# An antibody Fv against a calcium-binding domain from Hexamita inflata

Target calcium-binding domain: MPKYSIEQFENMFKEADVNKDHKISLPEIISYLLSKSMKVNEDRTKKYFAMFDKDQSQYLDIKEWVRLMEVLYGDE

Starting Fv, numbered sequentially along each chain: VH: QVQLVQSGAEVKKPGASVKVSCKAFGYTFTDYTIHWVRQAPGQGLEWVGWIDPKNGKTNYAQKFQGRVTMTRDTSISTAYMELSRLRSDDTAVYYCARFDFIRARLDIWGQGTMVTVSS VL: DIQMTQSPSSVSASVGDRVTIACRASESVGRFLNWYQQRPGKAPQLLIYAAKRLQSGVPSRFSGSGSGTDFTLTINSLQPEDFATYYCQQGLGYPLTFGGGTKLEIK

Backbone model:
Amino acid sequence: MPKYSIEQFENMFKEADVNKDHKISLPEIISYLLSKSMKVNEDRTKKYFAMFDKDQSQYLDIKEWVRLMEVLYGDE
Amino acid sequence: QVQLVQSGAEVKKPGASVKVSCKAFGYTFTDYTIHWVRQAPGQGLEWVGWIDPKNGKTNYAQKFQGRVTMTRDTSISTAYMELSRLRSDDTAVYYCARFDFIRARLDIWGQGTMVTVSS
Amino acid sequence: DIQMTQSPSSVSASVGDRVTIACRASESVGRFLNWYQQRPGKAPQLLIYAAKRLQSGVPSRFSGSGSGTDFTLTINSLQPEDFATYYCQQGLGYPLTFGGGTKLEIK
């Protein structure tokens, strides 16, 4: 069983999107994860952020966020 | 029903170009990336690249960089792959497939387009 | 690039047998491992995604296991229609990469 559902990751996006602009930057992601006392590998997070930021906007939308969270914290 | 329908087989000479089409049915074309995968006769599957129909962005395998161009026409829900400067080892079946980004899977495949490159 | 190694390259088995196919990734792909079935002359079809999850419409005799680098596809109670080539594929990073395939022949 996965530790997090897709819905749970979606809810985390909504919580992390403090300014409600439906996108999240890498600094906001790291800040959010640290605020939740989650283990953060910054180099790994940066690598996959860049990979999933399809339009190179420096932000992830909710679908890209869910993909990132699955990579970082999905069950193995 | 959800499906991808590809253009018909092509026979080309070395040095020519080929353009394969992939028309989507039964789903919102711009919601999924289209990936291209090829299979040489008797061989395995090789990823060529993807196009995002929403904005036209592409990502190509390094091997094909400079020879492949992927485009789309959202008005007819169709993706295209053009491969230039063809050589005999480009002979393969070329598949388009829909990528479900969240689930990281190629869930719907076109029927394939045989491209034969011979003198 | 993440290399995918499949074994065996071919297997011959009887209707009713249990068959196991292995797939190894050169680095961890987490659970982002898919299995495809390709019948002769046809396009690949998705069987299993996320290492263990059955695609809609796939019979329950197919199952997947593993995470990280080592993965297994199991076919319980082989049927005649299972004669095909099976491919694993990692969905984590680009380029997407496939195993070399396992050809399953029914005796």

All structures here are computed rather than measured, so every effect on binding is a prediction.

## Round 1: heavy F101Y

Heavy F101Y is predicted to make the Fv a weaker binder. In the parent, the best design so far, this CDR-H3 phenylalanine lies against target F52, K63, E64 and R67, and its backbone hydrogen-bonds to R67. Tyrosine adds only a hydroxyl, which may be awkward to accommodate here, but the variant has no reliable pose to confirm that. The starting design remains the parent.

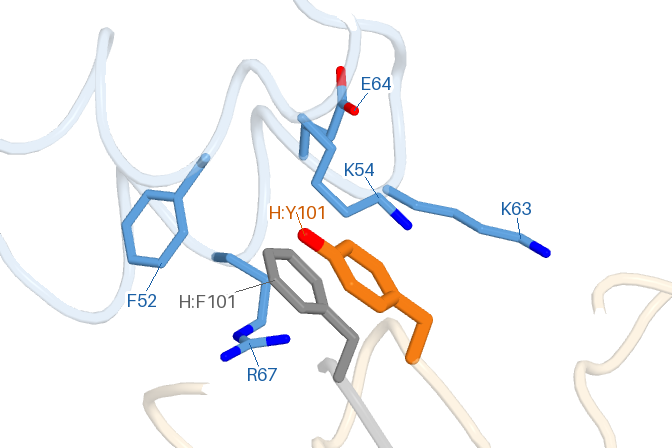
Heavy F101Y, with the old side chain in gray, the new one in orange, and target F52, K54, K63, E64 and R67 in blue. Each close-up shows one of several predicted models, with close polar atoms joined by dashes; the text follows the consensus of the predictions, so the two can differ.

## Round 2: heavy F101Y and I102L

Following heavy F101Y and I102L, predicted binding is reduced. The parent's heavy I102 rests against target I6, K63 and V66, extending the patch covered by heavy F101. Leucine is similarly hydrophobic but branches differently. The variant cannot be placed with confidence, so we learn only that leucine does not rescue the tyrosine. Neither is kept.

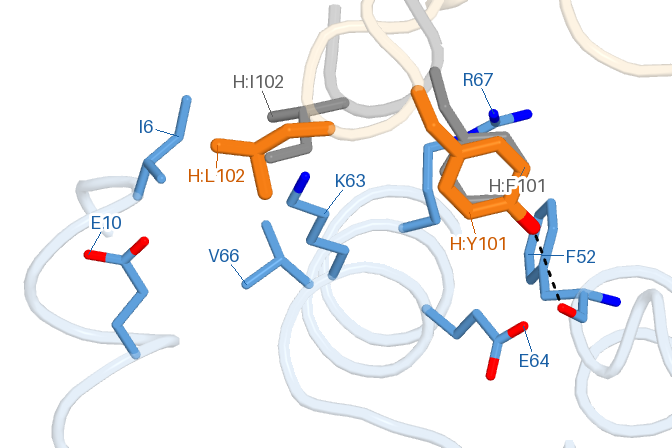
Heavy F101Y and I102L with target I6, E10, F52, K63, E64, V66 and R67.

## Round 3: heavy D52S

The heavy D52S variant is expected to bind less strongly and is dropped. This CDR-H2 aspartate only grazes target K54, but opposite charges attract without close packing. Neutral serine may forfeit that attraction, although the variant's pose is too uncertain to tell.

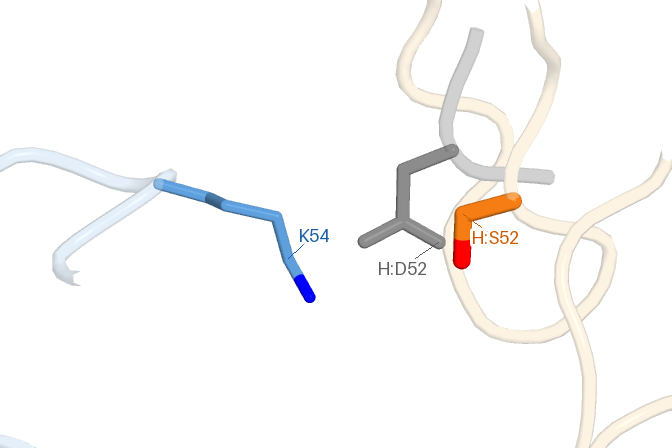
Heavy D52S beside target K54.

## Round 4: heavy W50K

Heavy W50K renders the Fv a weaker binder in the prediction, so tryptophan stays. Its broad ring in CDR-H2 lies against target K54. No dependable pose emerges for the variant, but lysine plausibly both removes that surface and brings like charges together.

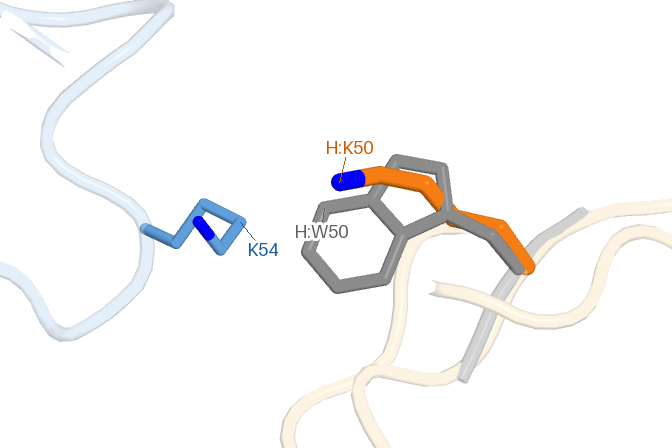
Heavy W50K and target K54, with the variant laid onto the parent's pose.

## Round 5: heavy R103I

After heavy R103I, computed binding is reduced, and the parent stands. The CDR-H3 arginine makes only glancing contact with target I6, for which isoleucine might seem a natural partner. With so slight a contact and no trustworthy pose for the variant, the loss goes unexplained.

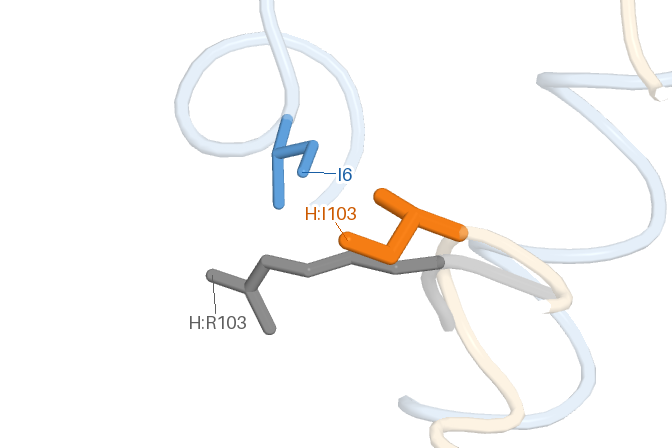
Heavy R103I near target I6.

## Round 6: light F32Y

The light F32Y variant is predicted to bind about as strongly as the parent and is not adopted. The CDR-L1 phenylalanine sits against R67, E70 and V71 on a target helix. Tyrosine retains R67 and V71 but leaves E70, while light L92 loses target V71. Keeping an aromatic ring may matter more than these details.

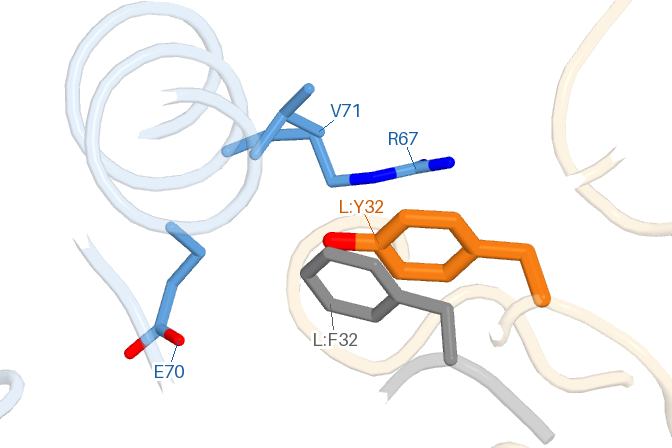
Light F32Y with target R67, E70 and V71.

## Round 7: heavy T33E

Heavy T33E is predicted to make the Fv a stronger binder. Threonine in CDR-H1 scarcely reaches K54 on a target loop, whereas the longer, negatively charged glutamate forms a salt bridge with it. This pairing appears to outweigh the loss of packing between light F32 and target R67. The variant becomes the parent.

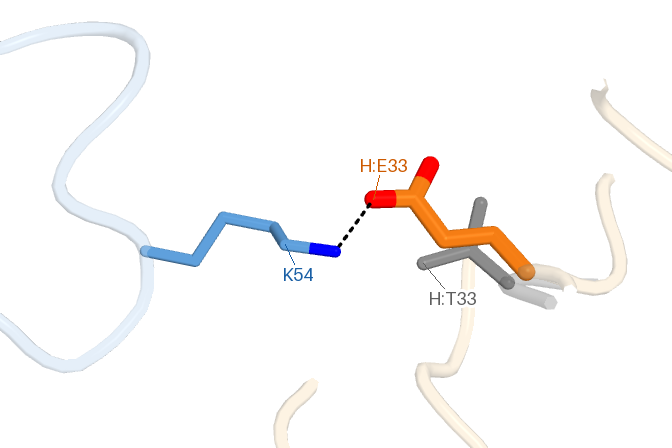
Heavy T33E beside target K54.

## Round 8: light R31K and L92I

Following light R31K and L92I, predicted binding is enhanced, and both are carried forward. In CDR-L1, lysine preserves the salt bridge to target E70 but gives up arginine's hydrogen bond to the E70 backbone and its contact with target G74. In CDR-L3, isoleucine still covers target Y48 and V71, though its backbone no longer bonds to target R67.

Elsewhere, light Y94 comes to rest on target M51. That may help, but the contacts do not clearly explain the gain, and neither mutation can be credited alone.

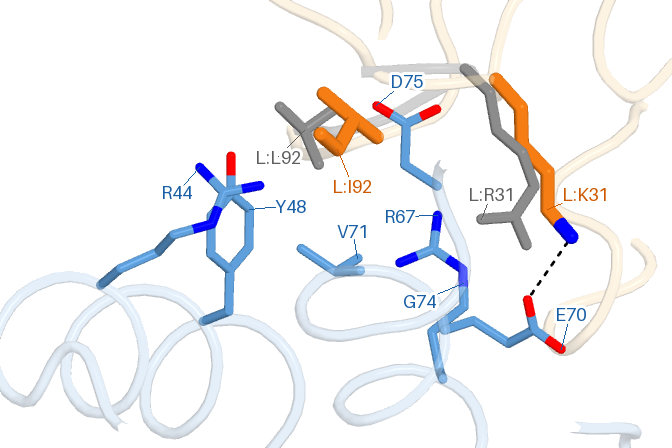
Light R31K and L92I with target R44, Y48, R67, E70, V71, G74 and D75.

## Round 9: heavy A104T with light S28A, G30D and G91S

The variant combining heavy A104T with light S28A, G30D and G91S is expected to bind far less strongly and is discarded. In the parent, heavy A104 brushes target R67, to which the light G91 backbone hydrogen-bonds. Light G30 lies just within reach of target D75, and light S28 has no lasting contact.

Larger side chains might crowd target R67, and the new aspartate might repel target D75. Without a reliable pose or separate variants, we cannot assign the damage.

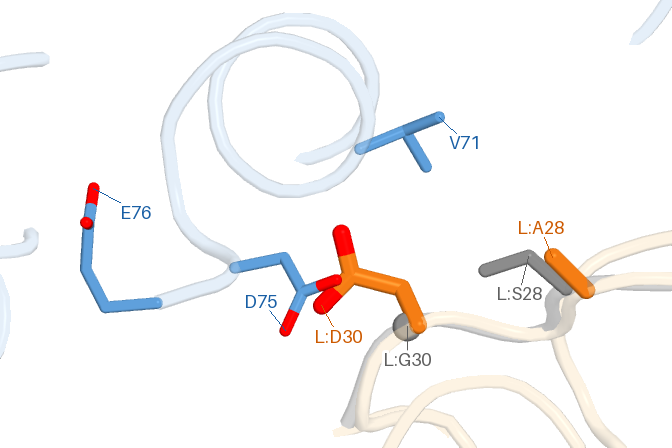
Light G30D and S28A with target V71, D75 and E76, the variant laid onto the parent's pose.

## Round 10: heavy F99Y

Heavy F99Y leaves the Fv neither appreciably stronger nor weaker in predicted binding, and the parent is retained. The CDR-H3 phenylalanine has no persistent target contact, while tyrosine hydrogen-bonds to target R67. A new hydrogen bond need not pay, perhaps because both partners must give up bonds to water to form it.

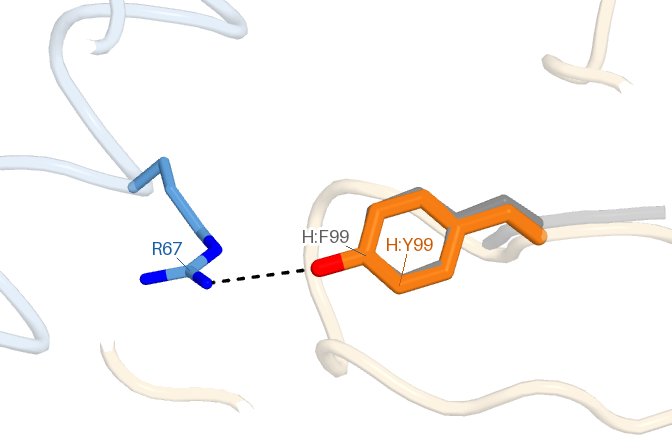
Heavy F99Y near target R67.

## Round 11: heavy D52E and K57L with light G30I and K31R

With heavy D52E and K57L plus light G30I and K31R, modelled binding is enhanced, and this becomes the parent. Heavy D52 has by now formed a salt bridge with target K54, which glutamate maintains. Heavy L57 keeps the old lysine's contact with target D55 and also packs against target K54, with no positive charge to oppose it.

Light I30 meets target Y48 and V71, where glycine merely skimmed target D75. Light R31 keeps the salt bridge to target E70, regains the bond to its backbone and leans on target D75. Some packing is lost: light F32 with target E70, light I92 with target V71, and light Y94 with target M51. The added hydrophobic coverage is a plausible benefit, but the result belongs to the whole set.

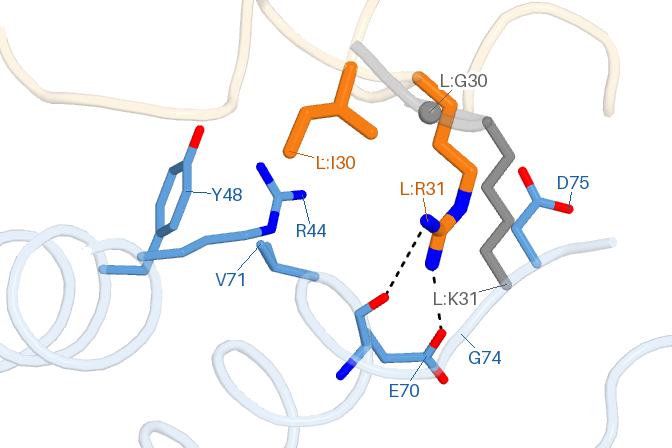
Light K31R and G30I with target R44, Y48, E70, V71, G74 and D75.

## Round 12: light G91W

The light G91W variant is predicted to bind far less strongly, so glycine stays. The backbone hydrogen bond from this CDR-L3 position to target R67 gives way to a marginal contact. Light I30 also loses target V71, although light F32 regains target E70. The bulky ring probably keeps the loop from approaching the helix as glycine allows.

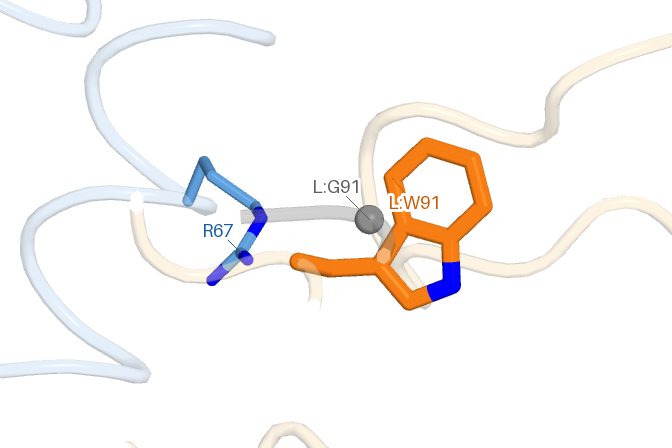
Light G91W beside target R67.

## Round 13: heavy F101Y

Heavy F101Y, now made on the current parent, renders predicted binding weaker and is set aside. Phenylalanine packs among target F52, K54, K63, E64 and R67. Tyrosine keeps most of this, including the backbone bond to R67, but exchanges packing against F52 for a hydrogen bond to that residue's backbone. The nonpolar contact seems the more valuable, consistent with round 1.

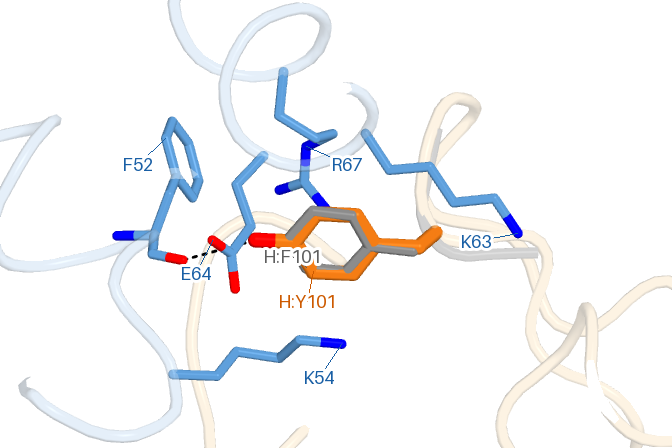
Heavy F101Y among target F52, K54, K63, E64 and R67.

## Round 14: light I92L

Following light I92L, predicted binding is enhanced, and leucine is carried forward. Isoleucine packs only against target Y48 in this parent. Leucine, which branches farther from the backbone, also reaches target M51 and restores the backbone hydrogen bond to target R67, suggesting a better fit.

The opposite mutation was part of the gain in round 8. It may have been a passenger there, or the preference may have changed with its neighbours.

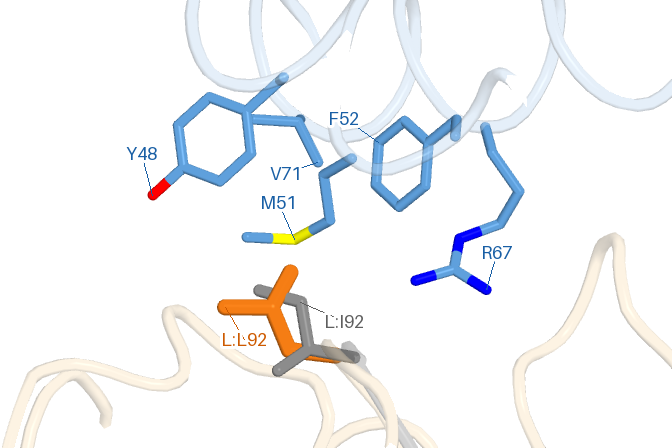
Light I92L with target Y48, M51, F52, R67 and V71.

## Round 15: heavy A104Q

The heavy A104Q variant is expected to bind much less strongly and is rejected. Alanine in CDR-H3 hardly meets target R67, whereas glutamine both packs against it and hydrogen-bonds to it. However, the heavy F101 backbone loses its own bond to that arginine. The longer side chain apparently disrupts an arrangement worth more than the contacts it adds.

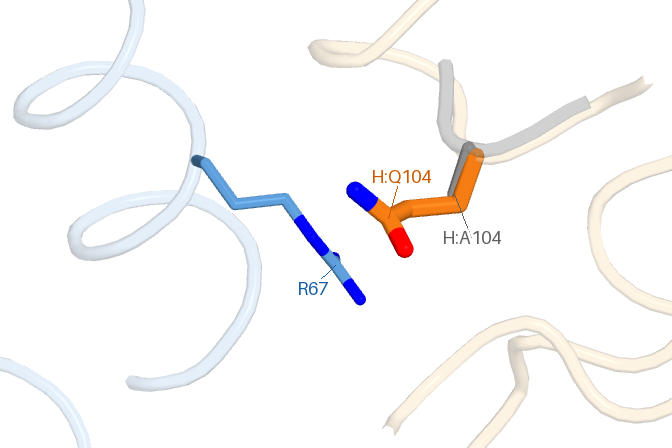
Heavy A104Q beside target R67.

## Round 16: heavy K54N and F101D

Together, heavy K54N and F101D render the Fv a far weaker predicted binder, and neither is kept. Heavy K54 in CDR-H2 forms a salt bridge with target D61, while asparagine finds no stable partner. Heavy D101 pairs with target K54 but loses the ring's extensive packing and the backbone bond to target R67. Either mutation could contribute, and the new salt bridge does not compensate.

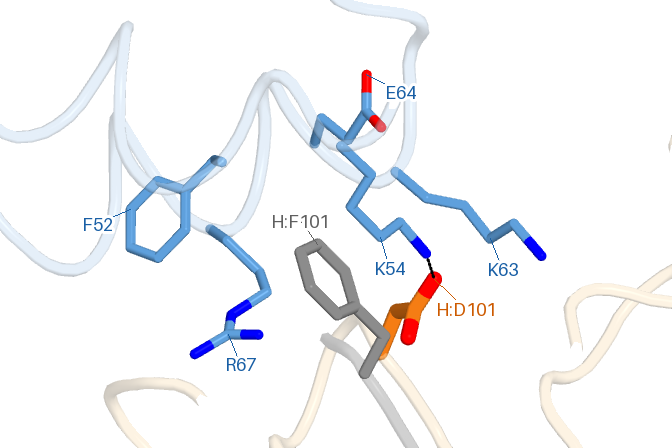
Heavy F101D with target F52, K54, K63, E64 and R67.

## Round 17: heavy F101E

After heavy F101E, computed binding is greatly reduced, and the parent stands. Glutamate retains only the packing against target K63 and the backbone bond to target R67, and the Fv shifts. Heavy I102 now touches target E10, heavy R103 forms a salt bridge with it, and light F32 meets target F52.

In exchange, heavy E33 and W50 both lose target K54, and heavy D31 loses its backbone bond to target K63. The phenylalanine ring thus appears to position the neighbouring loops as well as making contacts of its own.

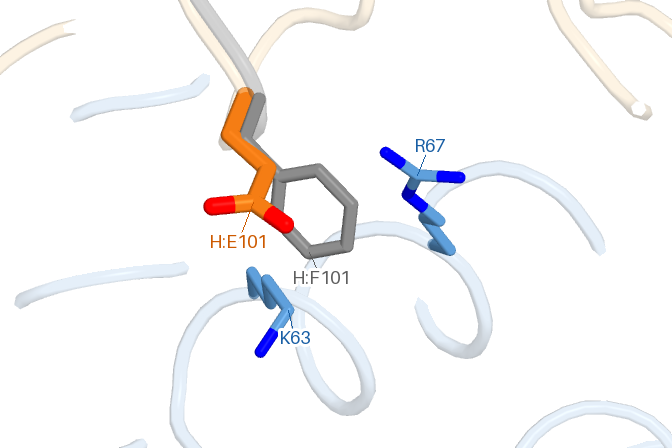
Heavy F101E with target K63 and R67, the parent laid onto the variant's pose.

## Round 18: light F32L and K52H

The light F32L and K52H variant is predicted to bind far less strongly and is not retained. Light F32 rests on target V71, but leucine only grazes target V71 and R67. In CDR-L2, histidine loses the lysine's faint contact with target E76. Poorer packing, weaker charge attraction or both could be responsible.

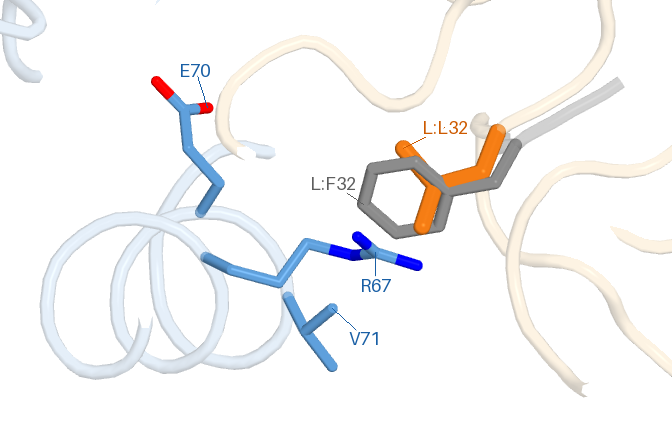
Light F32L with target R67, E70 and V71.

## The final design

The best design is the round 14 variant, predicted to bind far more strongly than the start. It carries heavy T33E, D52E and K57L and light G30I, with light R31 and L92 back at their starting identities.

Final sequence: VH: QVQLVQSGAEVKKPGASVKVSCKAFGYTFTDYEIHWVRQAPGQGLEWVGWIEPKNGLTNYAQKFQGRVTMTRDTSISTAYMELSRLRSDDTAVYYCARFDFIRARLDIWGQGTMVTVSS VL: DIQMTQSPSSVSASVGDRVTIACRASESVIRFLNWYQQRPGKAPQLLIYAAKRLQSGVPSRFSGSGSGTDFTLTINSLQPEDFATYYCQQGLGYPLTFGGGTKLEIK

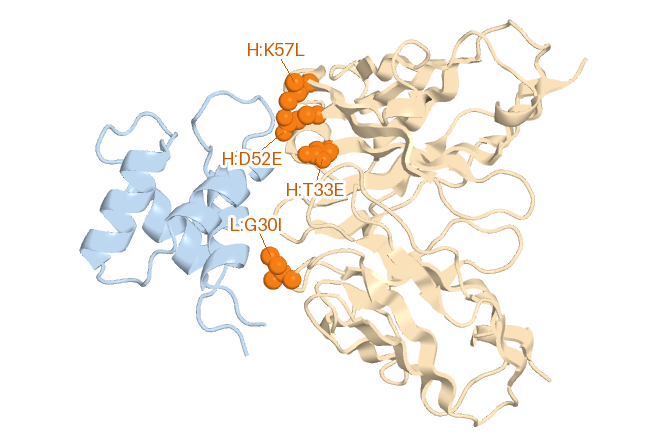
The final complex, with the target pale blue, the Fv pale orange and side chains that differ from the start as orange spheres.

## What this target wants from a binder

At the centre, the predictions favor phenylalanine at heavy 101, set among target F52, K54, K63, E64 and R67, with heavy I102 alongside on target I6 and V66. Tyrosine at heavy 101 is worse and glutamate far worse. Arginine is preferred to isoleucine at heavy 103.

Around target K54, they favor acids and nonpolar surface: glutamates at heavy 33 and 52, tryptophan at heavy 50 and leucine at heavy 57. Of the mutations kept here, only heavy T33E shows its benefit in isolation. Nearby, heavy K54 pairs with target D61.

On the light chain, the favored design covers target Y48, M51 and V71 with hydrophobic light I30 and L92 and an aromatic ring at light 32, while light R31 supplies a positive charge for target E70.

Target R67 appears best held by the backbones of heavy F101 and light G91 and L92, with heavy 104 and light 91 kept small. The predictions argue against bulk at those small positions, charge at heavy 101, lysine at heavy 50 and removal of the acid at heavy 52.